# Tuning a nanobody against a DNA oxidative demethylase

The target is an alkylated DNA repair protein, or DNA oxidative demethylase, possibly just one domain of it. The nanobody sits on a site made mostly of loops, mixing charged, aromatic and aliphatic side chains.

Target sequence: MVLTLRGFKIHKELLDPTAQEALVEALRNVLKAAPLFRPDTPYGKPMSVRMTAAGTYGWFSDKSGYKYIPAHPNGQPWPEIPSQVLSIWDSVTGLERRPECCLINYYGPDAKMGMHRDHDEADFQWPVVSISLGDAALFRIGNTTRGGKTESIWLQSGDVVVMGGDARLCYHGVDRIRAGSSTLLPKGGRINLTLRVVD

Starting nanobody: EVQLVESGGGLVQPGGSLRLSCAASGFASFRGGMSWVRQAPGKGLEWVATILHDDSYIDYVDSVKGRFTISRDNAKKSLYLQMNSLRAEDTAVYYCAKEASKGPGFDYRGQGTLVTVSS

Modelled complex:
């Protein structure tokens, strides 16, 4: 079932339970090579979300701003994006262009993500694809301008969101997660994969 | 050290024009949204205009549409605001700002440049 909210194409339960388990297993290998970390905001405070990446680039922030970096902060190259993740991109976008970054965000029970838009990429013609695993998240969808009326939807494990076209530059965020709403992740919480064409 | 430095403000008569400039330095990346915001005496900050680095998105507050033009030069890491047909209500301190990638608002703002529109 595909819902459309302000141009966001939301594929509810695109991944069945077997596909979710296989993806979590692939991500365990990614996380071994590229451990989770907490980047600092430009103000020097750690984010509430832990993150890492796979692909050519990972997203990073510090006092000099936001950027894509070619290696994990520990100096190791980023692992390859798992083939299962690329297959999801191909399926929901139909594009031959593939993402250069799979940003991996881990949300603990109190974690959230303020309203923002993804504007660190060179070209906004390419969509951003978001894959949800684990605990449900209250996803907030805003406008292409600051402020105004927003909408919300619970994103559950196995949901995939495509942010392209009219949605590409809409503000969005995660208000909170529903802790304990999924048993997929042994340690609880939520993993979100955000696939991006960077250059 | 990250810096945004505005210039080009001054005193101008109603109907006149000014061109504001903002020089950016110290940023790891110049990608993302750049904005002009302004603060009139005794008032809060008002967003004026935003431009993204590939110019796919340019937007203005309604009160300046058709009169103001935002532009940027990514090679020079510079942001501009051409202000035409100035009105008394445009009197404010104008700030160059870089849009936050997380959370609402702006992570960086300059010290501002004063624009006074008066007879």

All structures and outcomes here are predictions, with no experiment behind them. Residues are numbered sequentially along each chain, not by an antibody scheme. Each round mutates the working design, the best nanobody so far, and is compared with it.

## 1. Y57H

The nanobody's Tyr57, in CDR2, rests against target Arg117 and Thr144 and hydrogen-bonds to the latter's backbone. With histidine, the modelled interface improves, and Y57H is kept. His57 lies against target Leu169 instead, suggesting that the smaller ring fits this spot more comfortably.

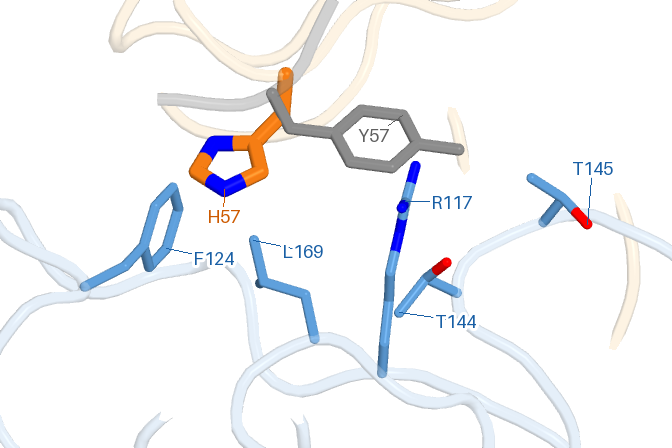
Y57H near target Arg117, Thr144 and Leu169, with the old side chain gray, the new one orange and target residues blue. Each close-up shows one of several predicted models, with close polar atoms joined by dashes; only those that persist from model to model count as bonds in the text.

## 2. H53D

His53 in CDR2 touches target Phe124 and hydrogen-bonds to the backbone of Glu121 and Ala122. Aspartate is computed to be highly unfavorable, so histidine stays. No reliable pose emerges, but losing the ring and placing an acid beside an acidic loop are plausible costs.

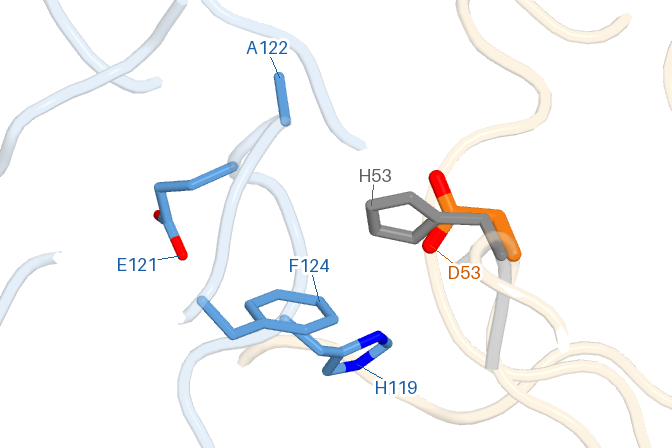
H53D beside target Glu121, Ala122 and Phe124.

## 3. F106V+Y108N

In CDR3, Phe106 contacts target Arg146 and bonds through its backbone to Tyr43. Nearby Tyr108 touches target Pro42 and bonds to the backbone of Lys63 and Gly65. The modelled interface is essentially unchanged in quality, and neither mutation is adopted. Both new residues make backbone hydrogen bonds to target Tyr43, so the main chain may matter more here than the rings.

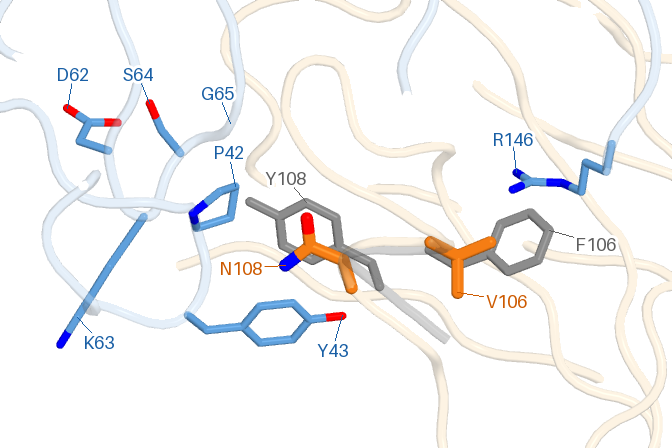
F106V+Y108N with target Pro42, Tyr43, Lys63, Gly65 and Arg146.

## 4. E99D+P104D

Glu99 in CDR3 forms salt bridges with target Arg117 and Arg146 and contacts His119 and Tyr171, while the nanobody's Pro104 only grazes target Met115. The pair is expected to help and enters the working design.

The shorter Asp99 keeps only the Arg146 bridge. Asp104 meets target Tyr171 and makes backbone hydrogen bonds to Met115 and Arg146. These gains may outweigh the losses, although neither mutation is tested alone.

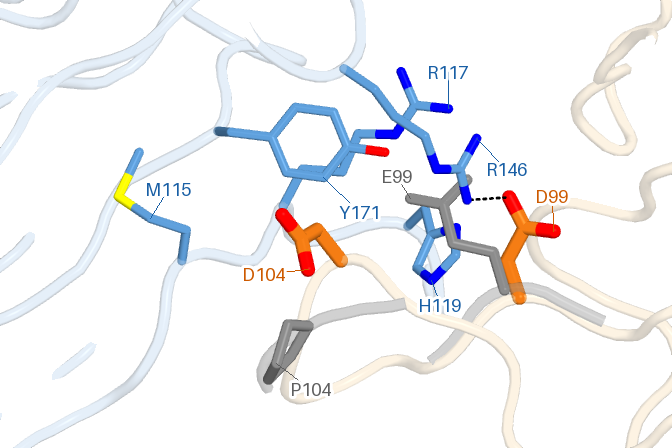
E99D+P104D among target Met115, Arg117, Arg146 and Tyr171.

## 5. G33D+S101R

The backbone of Gly33 in CDR1 bonds to target His119. Ser101 in CDR3 touches target Tyr66 and bonds to Asp120. The modelled interaction gets much weaker, and the pair is dropped.

Asp33 gains a salt bridge to target Arg117, and Arg101 reaches target Trp59 and His116. However, the Asp120 bond and two CDR3 backbone hydrogen bonds disappear, perhaps because the larger side chains displace the loop.

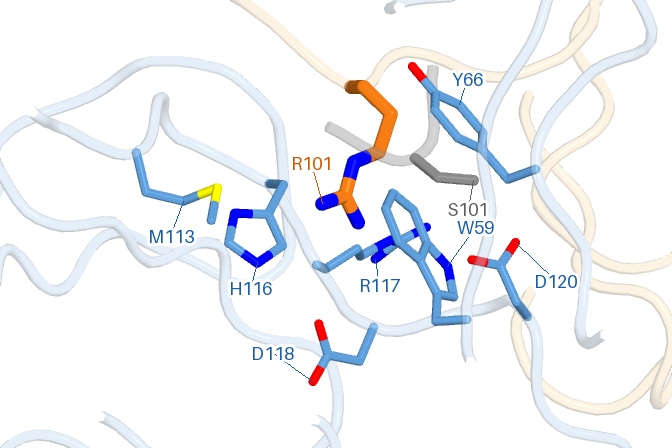
S101R with target Trp59, Tyr66, His116 and Asp120.

## 6. G103R+D107R

In CDR3, Gly103 shares a backbone hydrogen bond with target Met115, while Asp107 touches target Pro42 and bonds to Tyr43 and Tyr66. The double mutant is far inferior by the score and is set aside. It cannot be placed with confidence, so crowding by two long, positive side chains is only a possible explanation.

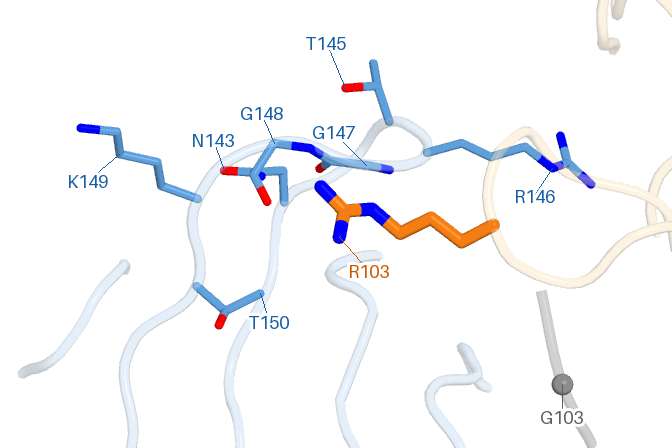
G103R laid onto the earlier design's pose, near target Thr145, Arg146 and Lys149.

## 7. G33R+D104A

Gly33 bonds to target His119, and Asp104 engages target Met115, Arg146 and Tyr171. These mutations are expected to hurt badly and are not kept. There is no dependable pose to interpret, though both variants that replace Gly33 fare poorly, hinting at limited room there.

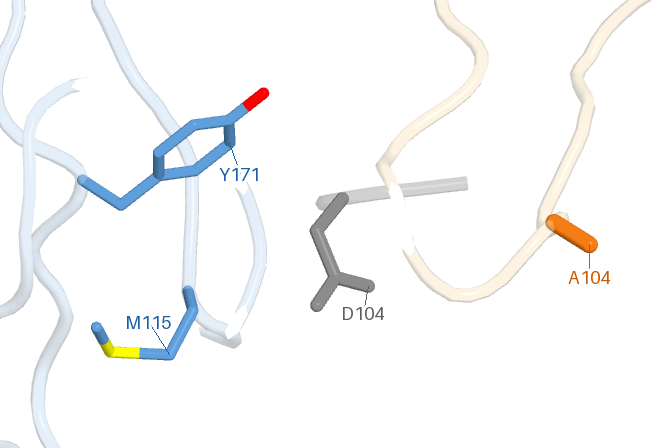
D104A laid onto the earlier design's pose, with target Met115 and Tyr171.

## 8. D55G+K102M

Asp55 in CDR2 has no stable target contact. Lys102 in CDR3 lies against target Met47, Trp59 and His116, close to the similarly charged Arg196. The computed result is roughly neutral, leaving the working design as it is.

Gly55 also makes no steady contact, while Met102 nestles among target Met47, Trp59, Tyr66 and Met113. Packing by a long side chain may count for more than charge here.

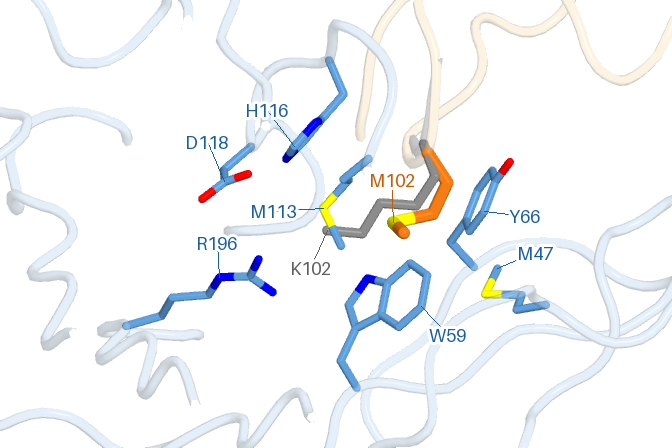
K102M among target Met47, Trp59, Met113 and Arg196.

## 9. R31F+H57I

Arg31 in CDR1 runs along target Asp120, Glu121 and Ala122, bonds to the Val198 backbone and forms a salt bridge with Asp199. The nanobody's His57 touches target Leu169. The modelled interface deteriorates, so both originals stay.

Phe31 retains some packing but neither polar link, while Ile57 adds contacts with target Arg117 and Thr144. Losing arginine's links is a likely cost, though isoleucine may contribute.

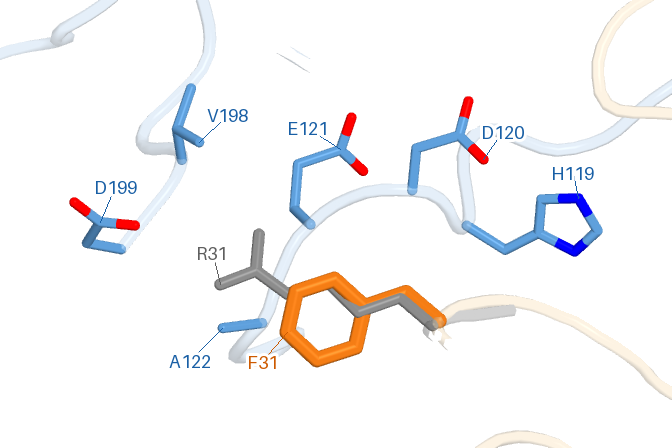
R31F near target Asp120, Ala122, Val198 and Asp199.

## 10. D55L+D99E

Asp55 has no steady partner, and Asp99 pairs with target Arg146. This combination is computed to be favorable and is carried forward.

The restored Glu99 reaches target Arg117, His119 and Tyr171, while the nanobody's Asp104 trades its backbone bonds for a salt bridge to Arg146. Giving each target arginine its own acid may explain the gain. Leu55 makes no stable contact, so any contribution from it is unexplained.

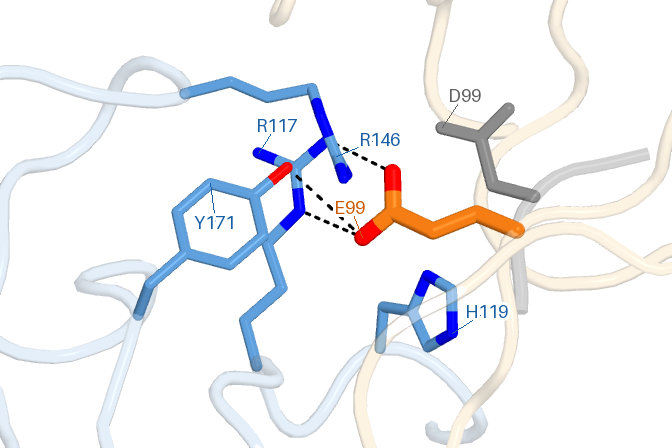
D99E with target Arg117, His119, Arg146 and Tyr171.

## 11. G103L+D104Y

Gly103 now only brushes target Met113 through His116, and Asp104 pairs with target Arg146. The modelled interaction gets weaker, and the variant is discarded. Leu103 finds target Met47 and Tyr104 finds target Thr41, but this packing apparently cannot replace the salt bridge, glycine's flexibility, or both.

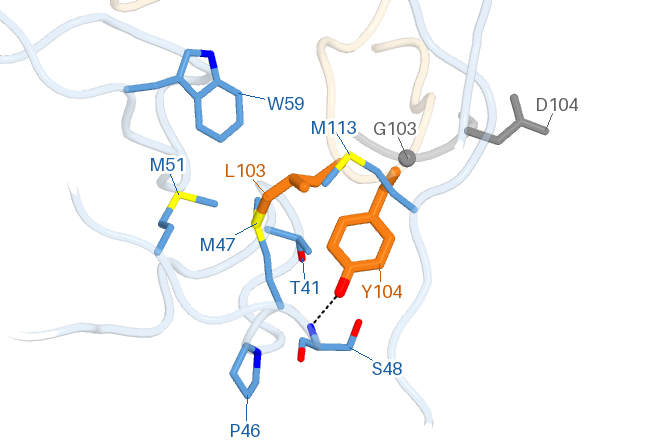
G103L+D104Y near target Thr41, Met47 and Trp59.

## 12. R31E+Y108W

Arg31 links target Asp199 and the loop around Asp120, while the backbone of Tyr108 bonds to target Tyr43. The modelled interface deteriorates sharply, and neither mutation is retained.

Trp108 spreads over target Pro42 and Ser64 through Tyr66, but Glu31 scarcely reaches the target. Repulsion between glutamate and the acidic patch is the likely problem.

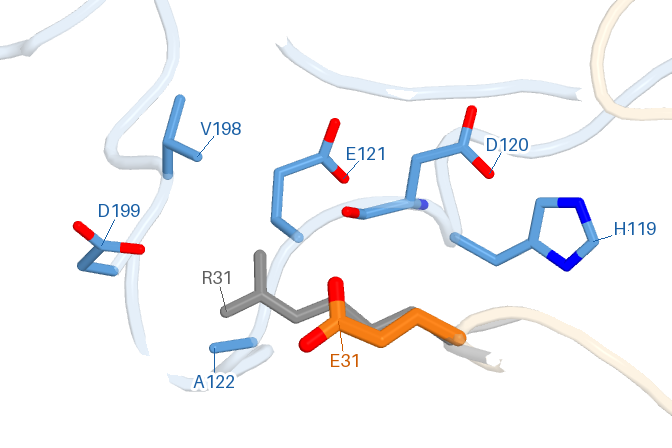
R31E beside target Asp120, Glu121 and Asp199.

## 13. R31H+G103V

Arg31 holds its links to target Asp120, Val198 and Asp199, and Gly103 skims the surface near target Met115. The variant is inferior by the score, so the working design stands.

His31 keeps a bond to the Asp120 backbone but loses Val198 and Asp199, while Val103 makes only glancing contacts. Histidine probably lacks arginine's reach and dependable charge, though valine's effect cannot be separated.

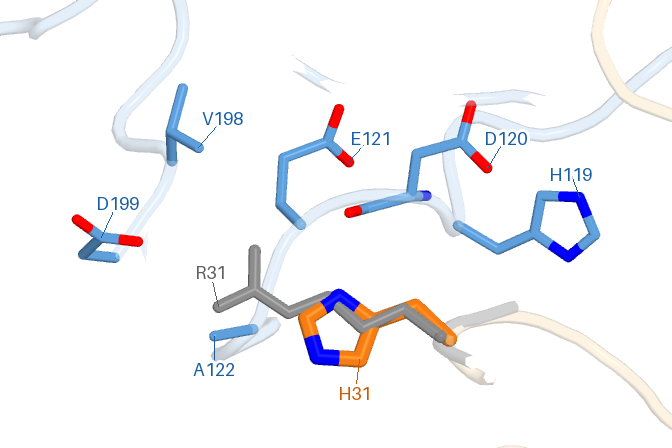
R31H with target Asp120, Ala122, Val198 and Asp199.

## 14. F27N+L52E

Phe27 in CDR1 grazes target Ser64, and Leu52 in CDR2 sits against target Arg117, Phe124 and Leu169. The pair is computed to be strongly unfavorable and is left behind.

Asn27 has no steady contact. Glu52 gains a salt bridge to target Arg117 and a hydrogen bond to His119 but leaves Leu169. Burying a charge on this partly hydrophobic patch may cost more than those bonds return, and removing Phe27 could also unsettle CDR1.

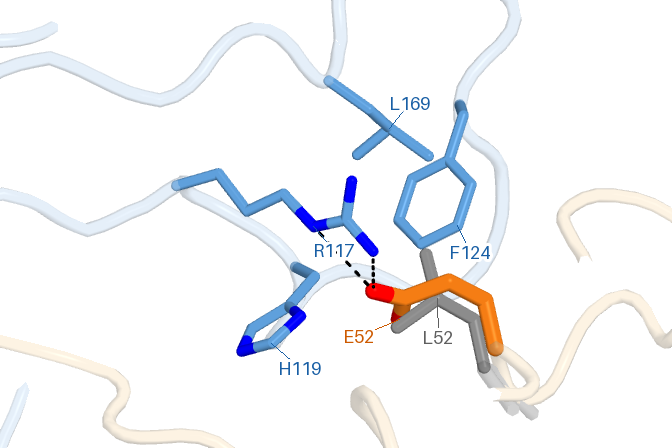
L52E among target Arg117, His119, Phe124 and Leu169.

## 15. T50D+D54W

In CDR2, Thr50 lightly touches target Arg117, and Asp54 leans on target Phe124. The mutations are expected to hurt greatly and are rejected.

Asp50 bridges target Arg117 and Arg146, and Trp54 covers target Asp123 through Gln125. Yet the nanobody's His53 and Ser101 each lose a hydrogen bond, and Glu99 loses packing against target Tyr171. The additions seem to disturb the existing fit.

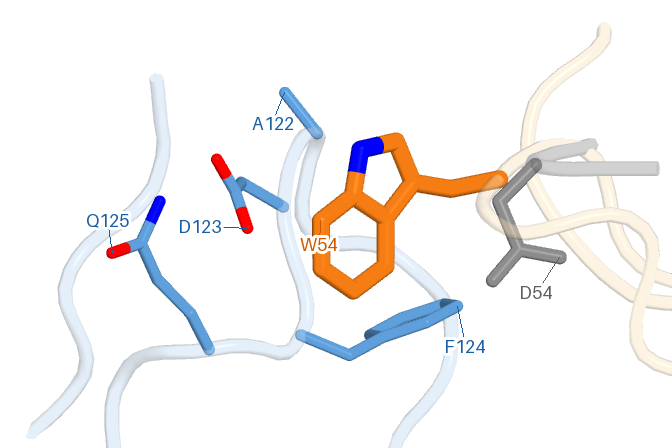
D54W beside target Asp123, Phe124 and Gln125.

## The resulting design

The best design overall comes from round 10. It carries D55L+Y57H+P104D and is far superior to the start by the score, with a confidently predicted interface.

Final sequence: EVQLVESGGGLVQPGGSLRLSCAASGFASFRGGMSWVRQAPGKGLEWVATILHDLSHIDYVDSVKGRFTISRDNAKKSLYLQMNSLRAEDTAVYYCAKEASKGDGFDYRGQGTLVTVSS

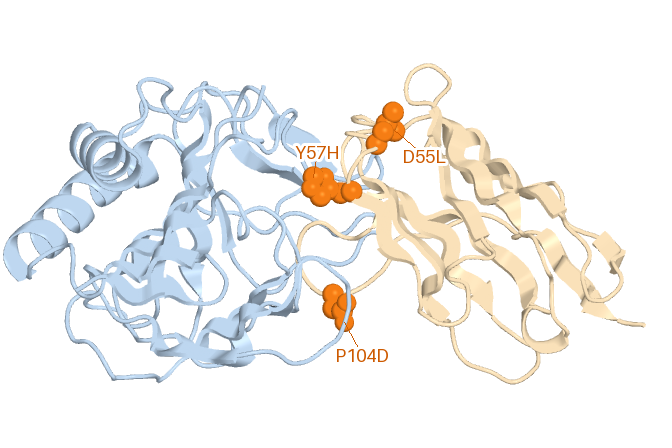
The final complex, with the target pale blue, the nanobody pale orange and the side chains of D55L+Y57H+P104D as orange spheres.

## What this target wants

The predictions favor matched charges: nanobody Arg31 at the acidic patch around target Asp120 and Asp199, with Glu99 and Asp104 facing target Arg117 and Arg146. In CDR2, they favor Leu52, His53 and a compact His57 around target Phe124 and Leu169. Position 102 accepts a long lysine or methionine against target Met47 and Trp59.

Although the evidence comes from paired mutations, the models also favor keeping Gly33, Ser101 and Gly103 small and Asp107 bonded to target Tyr66. They argue against acids at nanobody positions 31, 52 and 53, and against bulk that adds contacts at the expense of existing hydrogen bonds to the target's His119 to Ala122 stretch.